# Designing a minibinder against phosphoadenosine phosphosulfate reductase

The chemical problem at this site on phosphoadenosine phosphosulfate reductase was to cover a surface where aliphatic and aromatic side chains lie among charged ones. Burying the oily groups is favorable, but burying a charge or backbone carbonyl without a partner carries a cost. All structures and binding outcomes here were computed, and none was measured experimentally.

Target sequence: MRHASRDAPRITRPGGDPLPIEIDGITTSEQIRAELAAEGKPVLLGFSRGKDSIAAWLAMREAGITVVPYHLYLVPGLRFIEDSRKFYEDFFQTPILNLPHPTLYRWLNSLLFQPPERAAVIEAAQLPEPTYEEVADMIREDLGHAGAWNADGVRAADSPNRRMAMVTHGPQRDSVRKVSIVWDWRIADVRDALKRHNCPLPPEYGWFGRSFDGLDFRFLDPIRQHAPDDYERILQWFPLADLEVFRRNLAA

Starting binder, 94 residues in three helices: MEEEEEEEEIKELIKIAIEMFEELREEHKKSPSISTLIQLIQIYFLLLDLLAALKNGLPRGFNRKSAETLQKEYEENEGNAEVIRKFLNKGEKK

Each round made a pair of mutations in the incumbent, the best binder so far, and was judged against it.

Round 1. Mutating isoleucine 38 to tryptophan and asparagine 89 to methionine weakened predicted binding. In the binder's second helix, Ile38 had packed against target Leu99 and Pro100. The indole kept Pro100 and hydrogen bonded to target Tyr73, but lost Leu99, and the binder shifted, perhaps to accommodate the larger ring. Position 89 had only grazed the target, and methionine found no lasting partner.

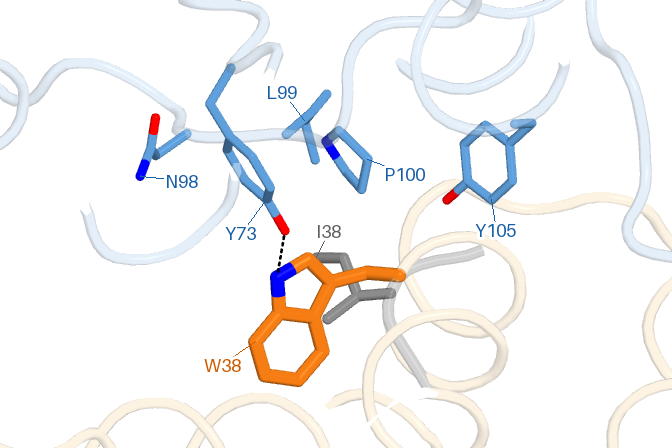
Isoleucine 38 to tryptophan near target Tyr73, Leu99 and Pro100, with the old side chain gray, the new one orange and target residues blue. Dashes in these pictures mark polar contacts in a single prediction; the discussion ignores those that don't recur across predictions.

Round 2. With phenylalanine 21 to leucine and serine 33 to valine, predicted binding was much weaker. The first-helix phenylalanine had covered target Ala125 and Leu127, while the smaller leucine reached only Ala125. Loop position 33 merely brushed target Met138 before and after. The binder moved, and its third helix lost contact with target Lys86 and Asn98. Neither mutation could be singled out.

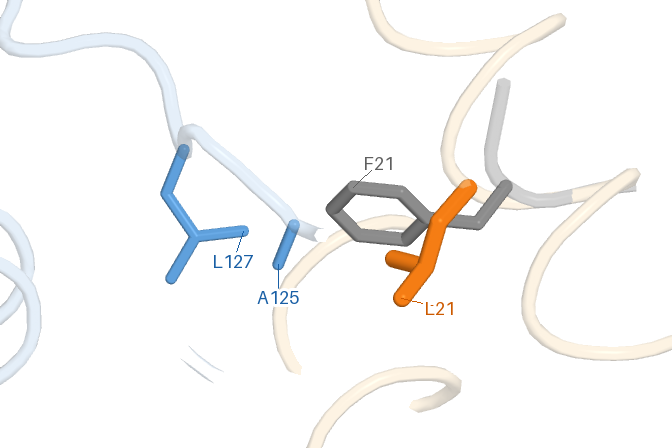
Phenylalanine 21 to leucine beside target Ala125 and Leu127.

Round 3. Changing arginine 25 to histidine and proline 32 to methionine also left predicted binding far weaker. Arg25, in the first helix, had hydrogen bonded to the backbone of target Ala124 and Ala125; histidine bonded to that of Ala125 and Gln126. Methionine kept the proline's contact with target Met138 and added Glu134. These contacts did not explain the drop, although the binder shifted, and removing proline may have loosened its loop.

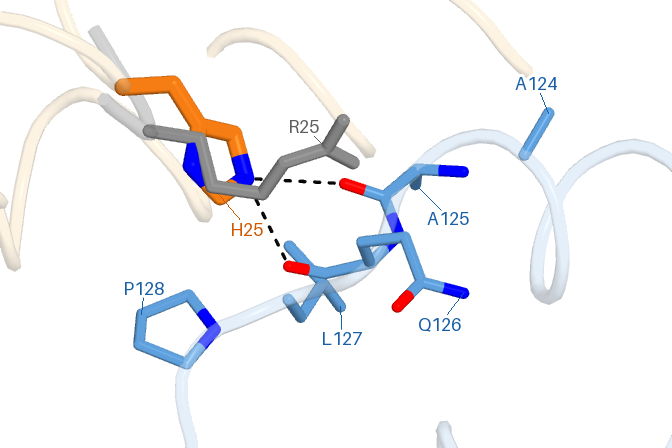
Arginine 25 to histidine along target Ala124 to Pro128.

Round 4. Serine 33 to valine and leucine 37 to aspartate made predicted binding much weaker. The variant could not be placed reliably on the target. Leu37 of the second helix had nestled among target Tyr105, Pro130 and Met138, where a carboxylate would probably lose water without gaining a countercharge. However, Val33 had now appeared in two large declines and may have contributed.

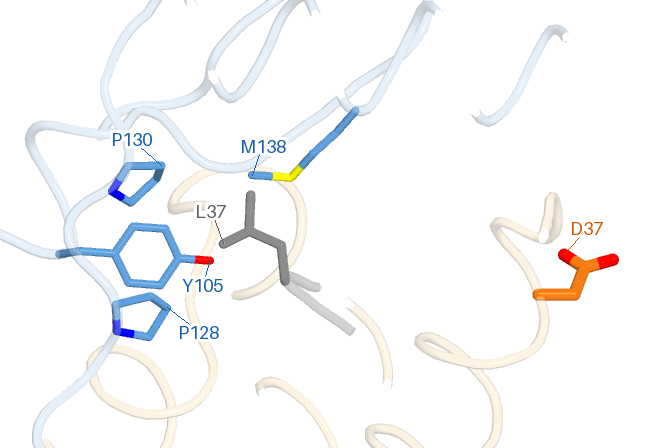
Leucine 37 to aspartate, laid onto the earlier pose, near target Tyr105, Pro130 and Met138.

Round 5. Predicted binding was essentially unchanged by arginine 25 to methionine and tyrosine 74 to arginine. Methionine gave up the hydrogen bonds to the target backbone and lay against target Pro128 as the binder repositioned. Third-helix position 74 had no persistent contact in either form. Nonpolar packing at position 25 may have offset the lost bonds. The starting design remained the incumbent.

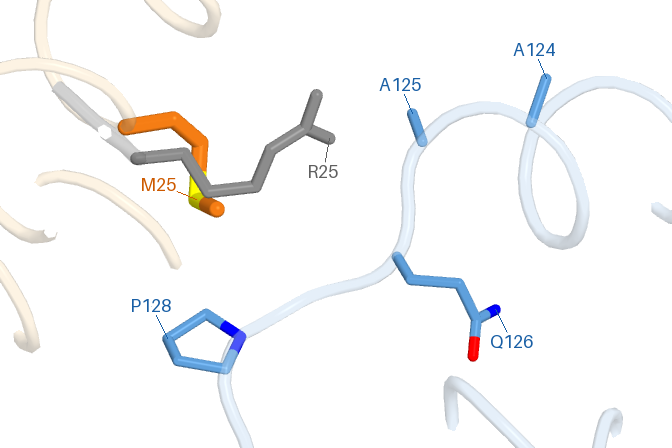
Arginine 25 to methionine near target Ala124, Ala125, Gln126 and Pro128.

Round 6. Leucine 51 to arginine and isoleucine 84 to leucine left predicted binding about level. Arg51 still rested on target Val121 from the second helix, plausibly through its aliphatic stem. Ile84, in the third helix, had touched target Val68, Pro95, Leu97 and Leu143, but leucine held none of them in the altered pose. That patch therefore seemed less important than its size suggested.

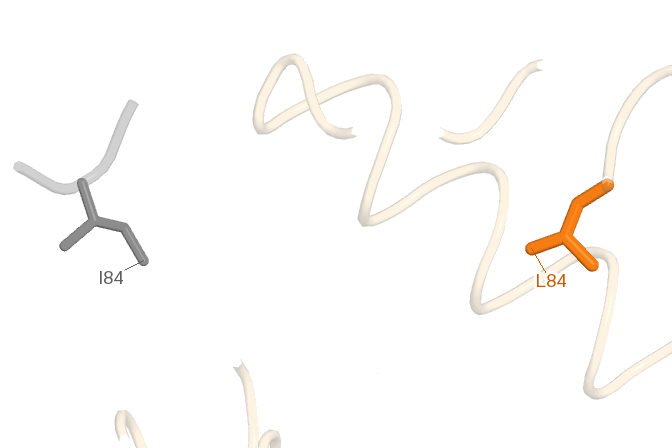
Isoleucine 84 to leucine, with the old binder laid onto the new pose and no target residue close enough to draw.

Round 7. With phenylalanine 21 to leucine and asparagine 77 to glutamate, predicted binding was stronger. Leu21 again touched only target Ala125. Third-helix Asn77 had hydrogen bonded to the backbone of target Asn98; the longer glutamate bonded to Asn98 itself and also packed against target Tyr73. That reach may have helped, though it was not tested alone. Leu21 was evidently tolerable here, adding to the suspicion of Val33 in round 2. This variant became the incumbent.

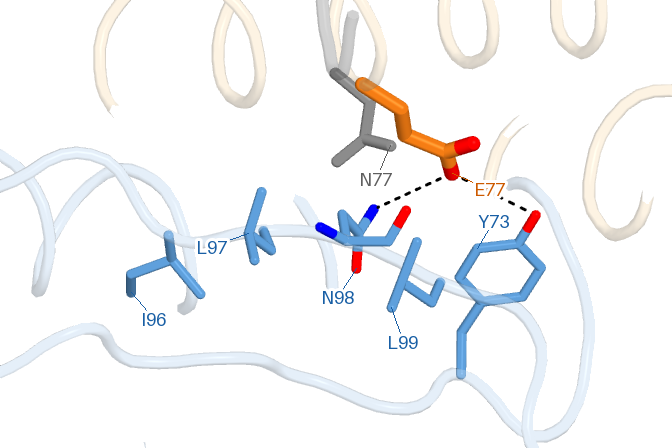
Asparagine 77 to glutamate near target Tyr73 and Asn98.

Round 8. Mutating glutamate 76 to aspartate and isoleucine 84 to leucine made little difference to predicted binding. The shorter acid lost the salt bridges that Glu76 had formed with target Arg85 and Lys86, and Leu84 left target Pro95 and Leu97. Binder Phe45 gained target Gln236. The third helix again appeared able to shed contacts cheaply.

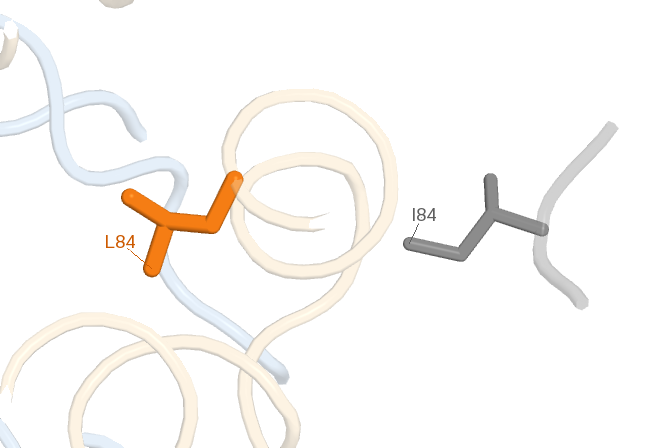
Isoleucine 84 to leucine, with the old binder laid onto the new pose and no target residue within drawing range.

Round 9. After isoleucine 84 to glutamate and leucine 88 to phenylalanine, predicted binding held steady. Leu88 had sat against target Pro42, Val68, Leu143 and His145, but neither new side chain stayed on the target. The binder settled differently, with its Ile34 reaching target Leu97 and its Phe45 reaching target Arg233. These second-helix gains may have compensated.

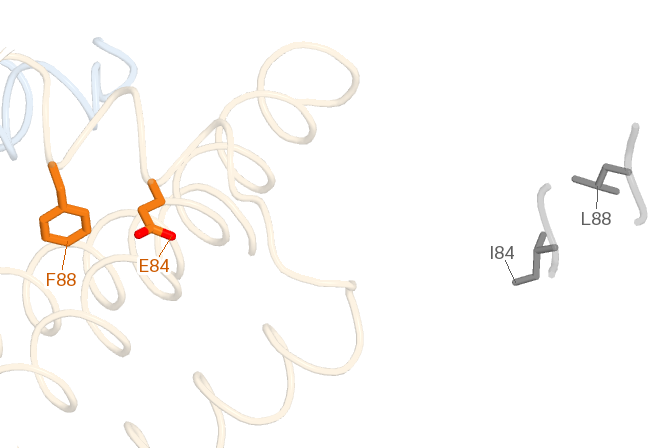
Leucine 88 to phenylalanine and isoleucine 84 to glutamate, with the old binder laid onto the new pose and no target residue near enough to show.

Round 10. Proline 32 to glycine and glutamate 73 to lysine weakened predicted binding sharply. Glycine hardly reached target Met138. In the third helix, Glu73 had touched target Gly77 and lain near the like charge of target Glu82, yet lysine formed no salt bridge. The binder shifted, and its Ile34 lost target Leu99. As in round 3, the rigidity of Pro32 may have been missed.

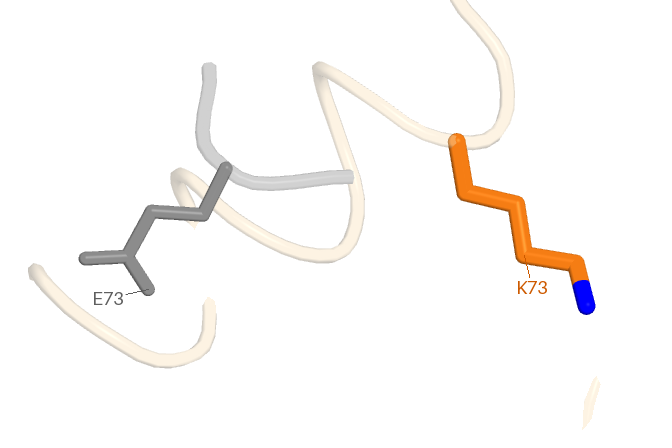
Glutamate 73 to lysine, with the old binder laid onto the new pose and no target residue close enough to draw.

Round 11. Predicted binding was weaker with leucine 37 to isoleucine and leucine 70 to lysine. Isoleucine kept target Met138 and the backbone hydrogen bond to target Tyr105, but exchanged packing on Tyr105 and Pro130 for Pro100. Third-helix Leu70 had rested on target Pro76, whereas lysine brought a positive charge near target Arg233. Either the altered branching or the repulsion could have displaced the binder.

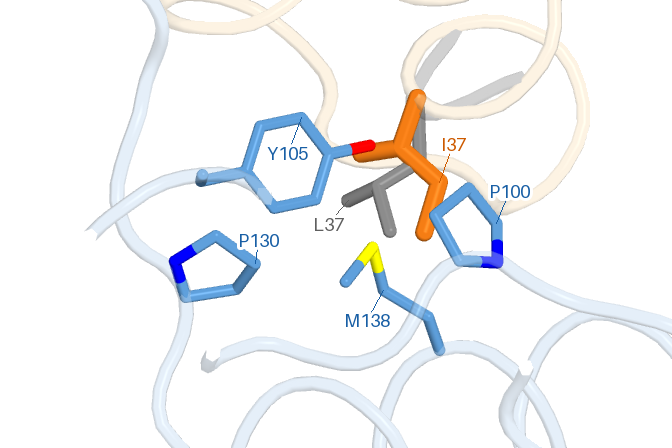
Leucine 37 to isoleucine among target Pro100, Tyr105, Pro130 and Met138.

Round 12. Isoleucine 41 to proline and glutamate 77 to asparagine gave weaker predicted binding. Ile41 had fitted among target Pro100, Leu104, Tyr105 and Trp237. Proline lost Leu104 and, lacking an amide hydrogen, may have distorted the second helix. The restored asparagine no longer held target Tyr73 or Asn98, so both mutations were plausible causes.

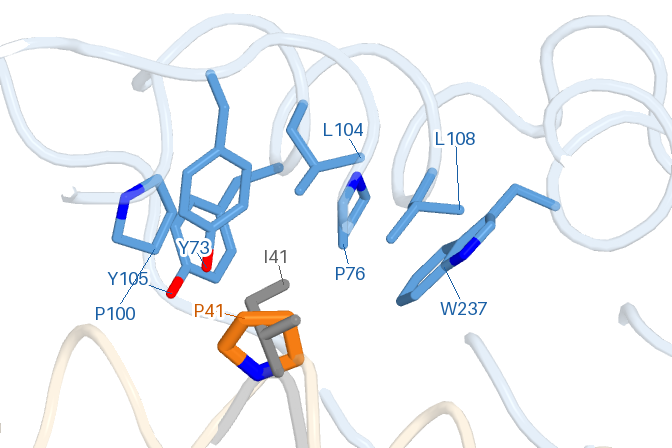
Isoleucine 41 to proline among target Pro100, Leu104, Tyr105 and Trp237.

Round 13. Changing arginine 25 to glutamate and phenylalanine 62 to tyrosine weakened predicted binding. Glutamate still touched target Gln126, but a carboxylate cannot donate hydrogen bonds to backbone carbonyls and may be repelled by them. Since neutral methionine had been tolerated, charge seemed a likelier problem than the missing bonds. Tyr62, in the third helix, also kept only faint contact with target Gln236, where phenylalanine had packed.

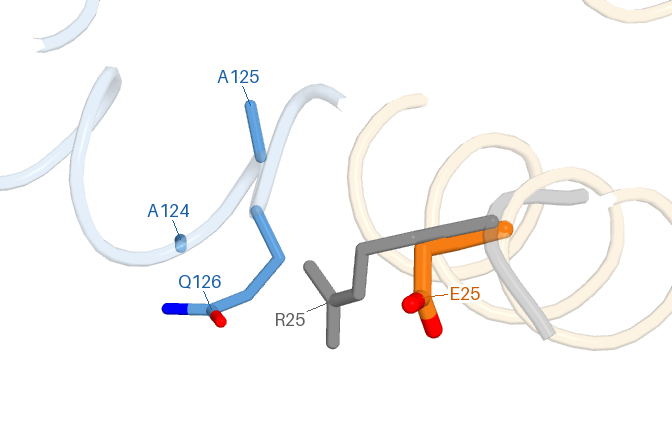
Arginine 25 to glutamate beside target Ala124, Ala125 and Gln126.

Round 14. With isoleucine 38 to tryptophan and glutamate 76 to tryptophan, predicted binding came out weaker. Trp38 lost target Leu99 and only skimmed Tyr73, Pro100 and Tyr105 as the binder moved. Trp76 traded its position's salt bridges for packing on target Asn98. Those bridges had seemed dispensable in round 8, and Trp38 had featured in round 1, so excess bulk at 38 was the more likely cause.

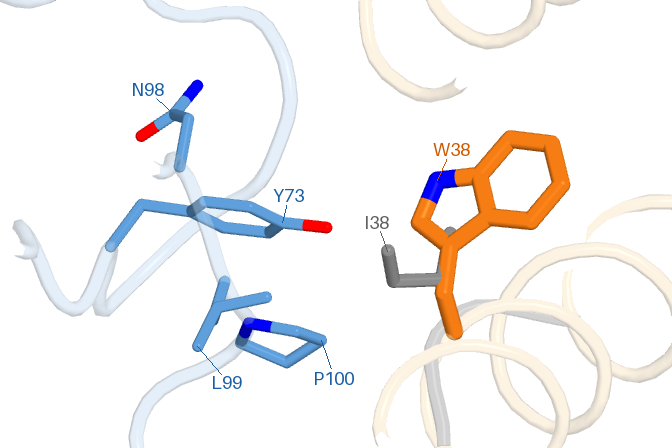
Isoleucine 38 to tryptophan near target Tyr73, Asn98, Leu99 and Pro100.

Round 15. Arginine 85 to leucine and phenylalanine 87 to tyrosine left predicted binding much as it was. The binder lost its salt bridge to target Asp142 and its slight touch on target Thr66, while its Phe45 gained target Arg233 and Gln236. The end of the third helix once more seemed forgiving. The round 7 design remained the incumbent.

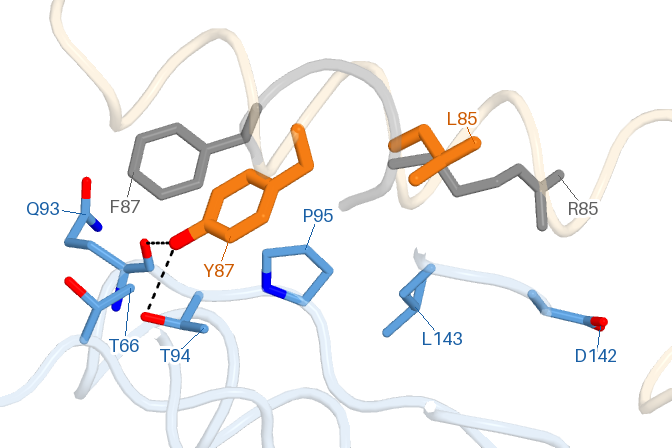
Arginine 85 to leucine and phenylalanine 87 to tyrosine near target Thr66, Pro95, Asp142 and Leu143.

Round 16. Mutating isoleucine 10 to leucine and arginine 25 to lysine strengthened predicted binding. Lysine hydrogen bonded to the backbone of target Gln126 and packed on Gln126 and Pro128, combining a donor with the nonpolar contact seen for methionine. Binder Leu40 gained target Leu127, although binder Leu21 and Tyr44 lost target Ala125. First-helix position 10 had no regular target contact, but an effect on the binder's own packing could not be excluded. Both mutations were kept.

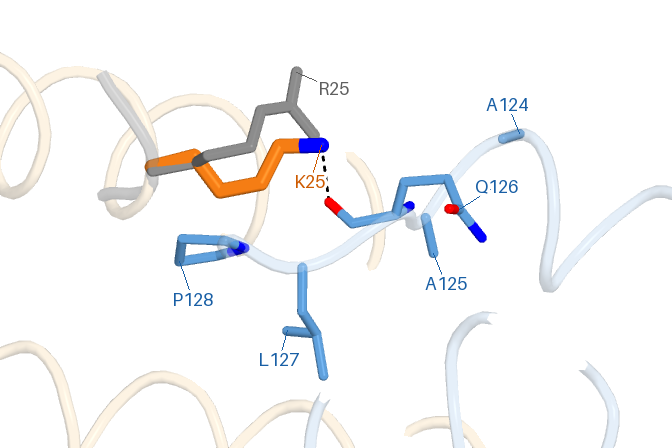
Arginine 25 to lysine along target Ala124 to Pro128.

The round 16 design was the best overall, with a confidently modelled interface and far stronger predicted binding than the start. It carried Leu10, Leu21, Lys25 and Glu77.

Final binder: MEEEEEEEELKELIKIAIEMLEELKEEHKKSPSISTLIQLIQIYFLLLDLLAALKNGLPRGFNRKSAETLQKEYEEEEGNAEVIRKFLNKGEKK

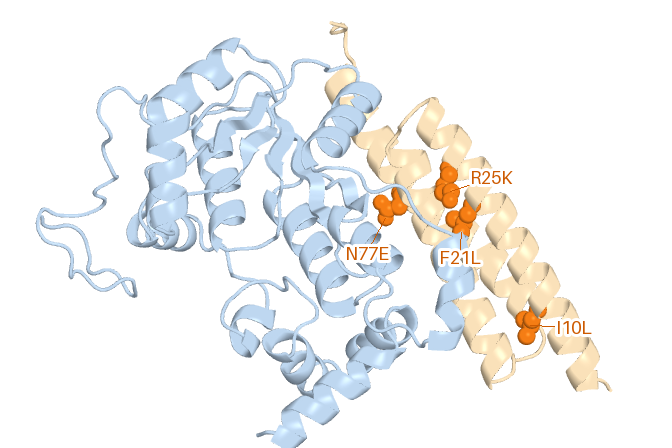
The final complex, with the target pale blue, the binder pale orange and side chains that differ from the start as orange spheres.

The predictions favored an interface built on a nonpolar second helix. Binder Ile34, Leu37, Ile38 and Ile41 supplied aliphatic side chains to target Leu99, Pro100, Tyr105 and Met138, while binder Tyr44 and Phe45 laid aromatic rings on target Leu108, Leu127 and Trp237. Around that core, the favored designs had proline at 32, a long, flexible donor such as lysine at 25, and glutamate at 77, although Glu77 was not among the final model's main contacts. Binder positions 84, 85 and 88 tolerated change.

Because mutations came in pairs, the cautions were inferences. The predictions argued against acids at binder positions 25 and 37, tryptophan at 38, proline at 41, lysine at 70 near target Arg233, and disturbing the loop at 32 and 33.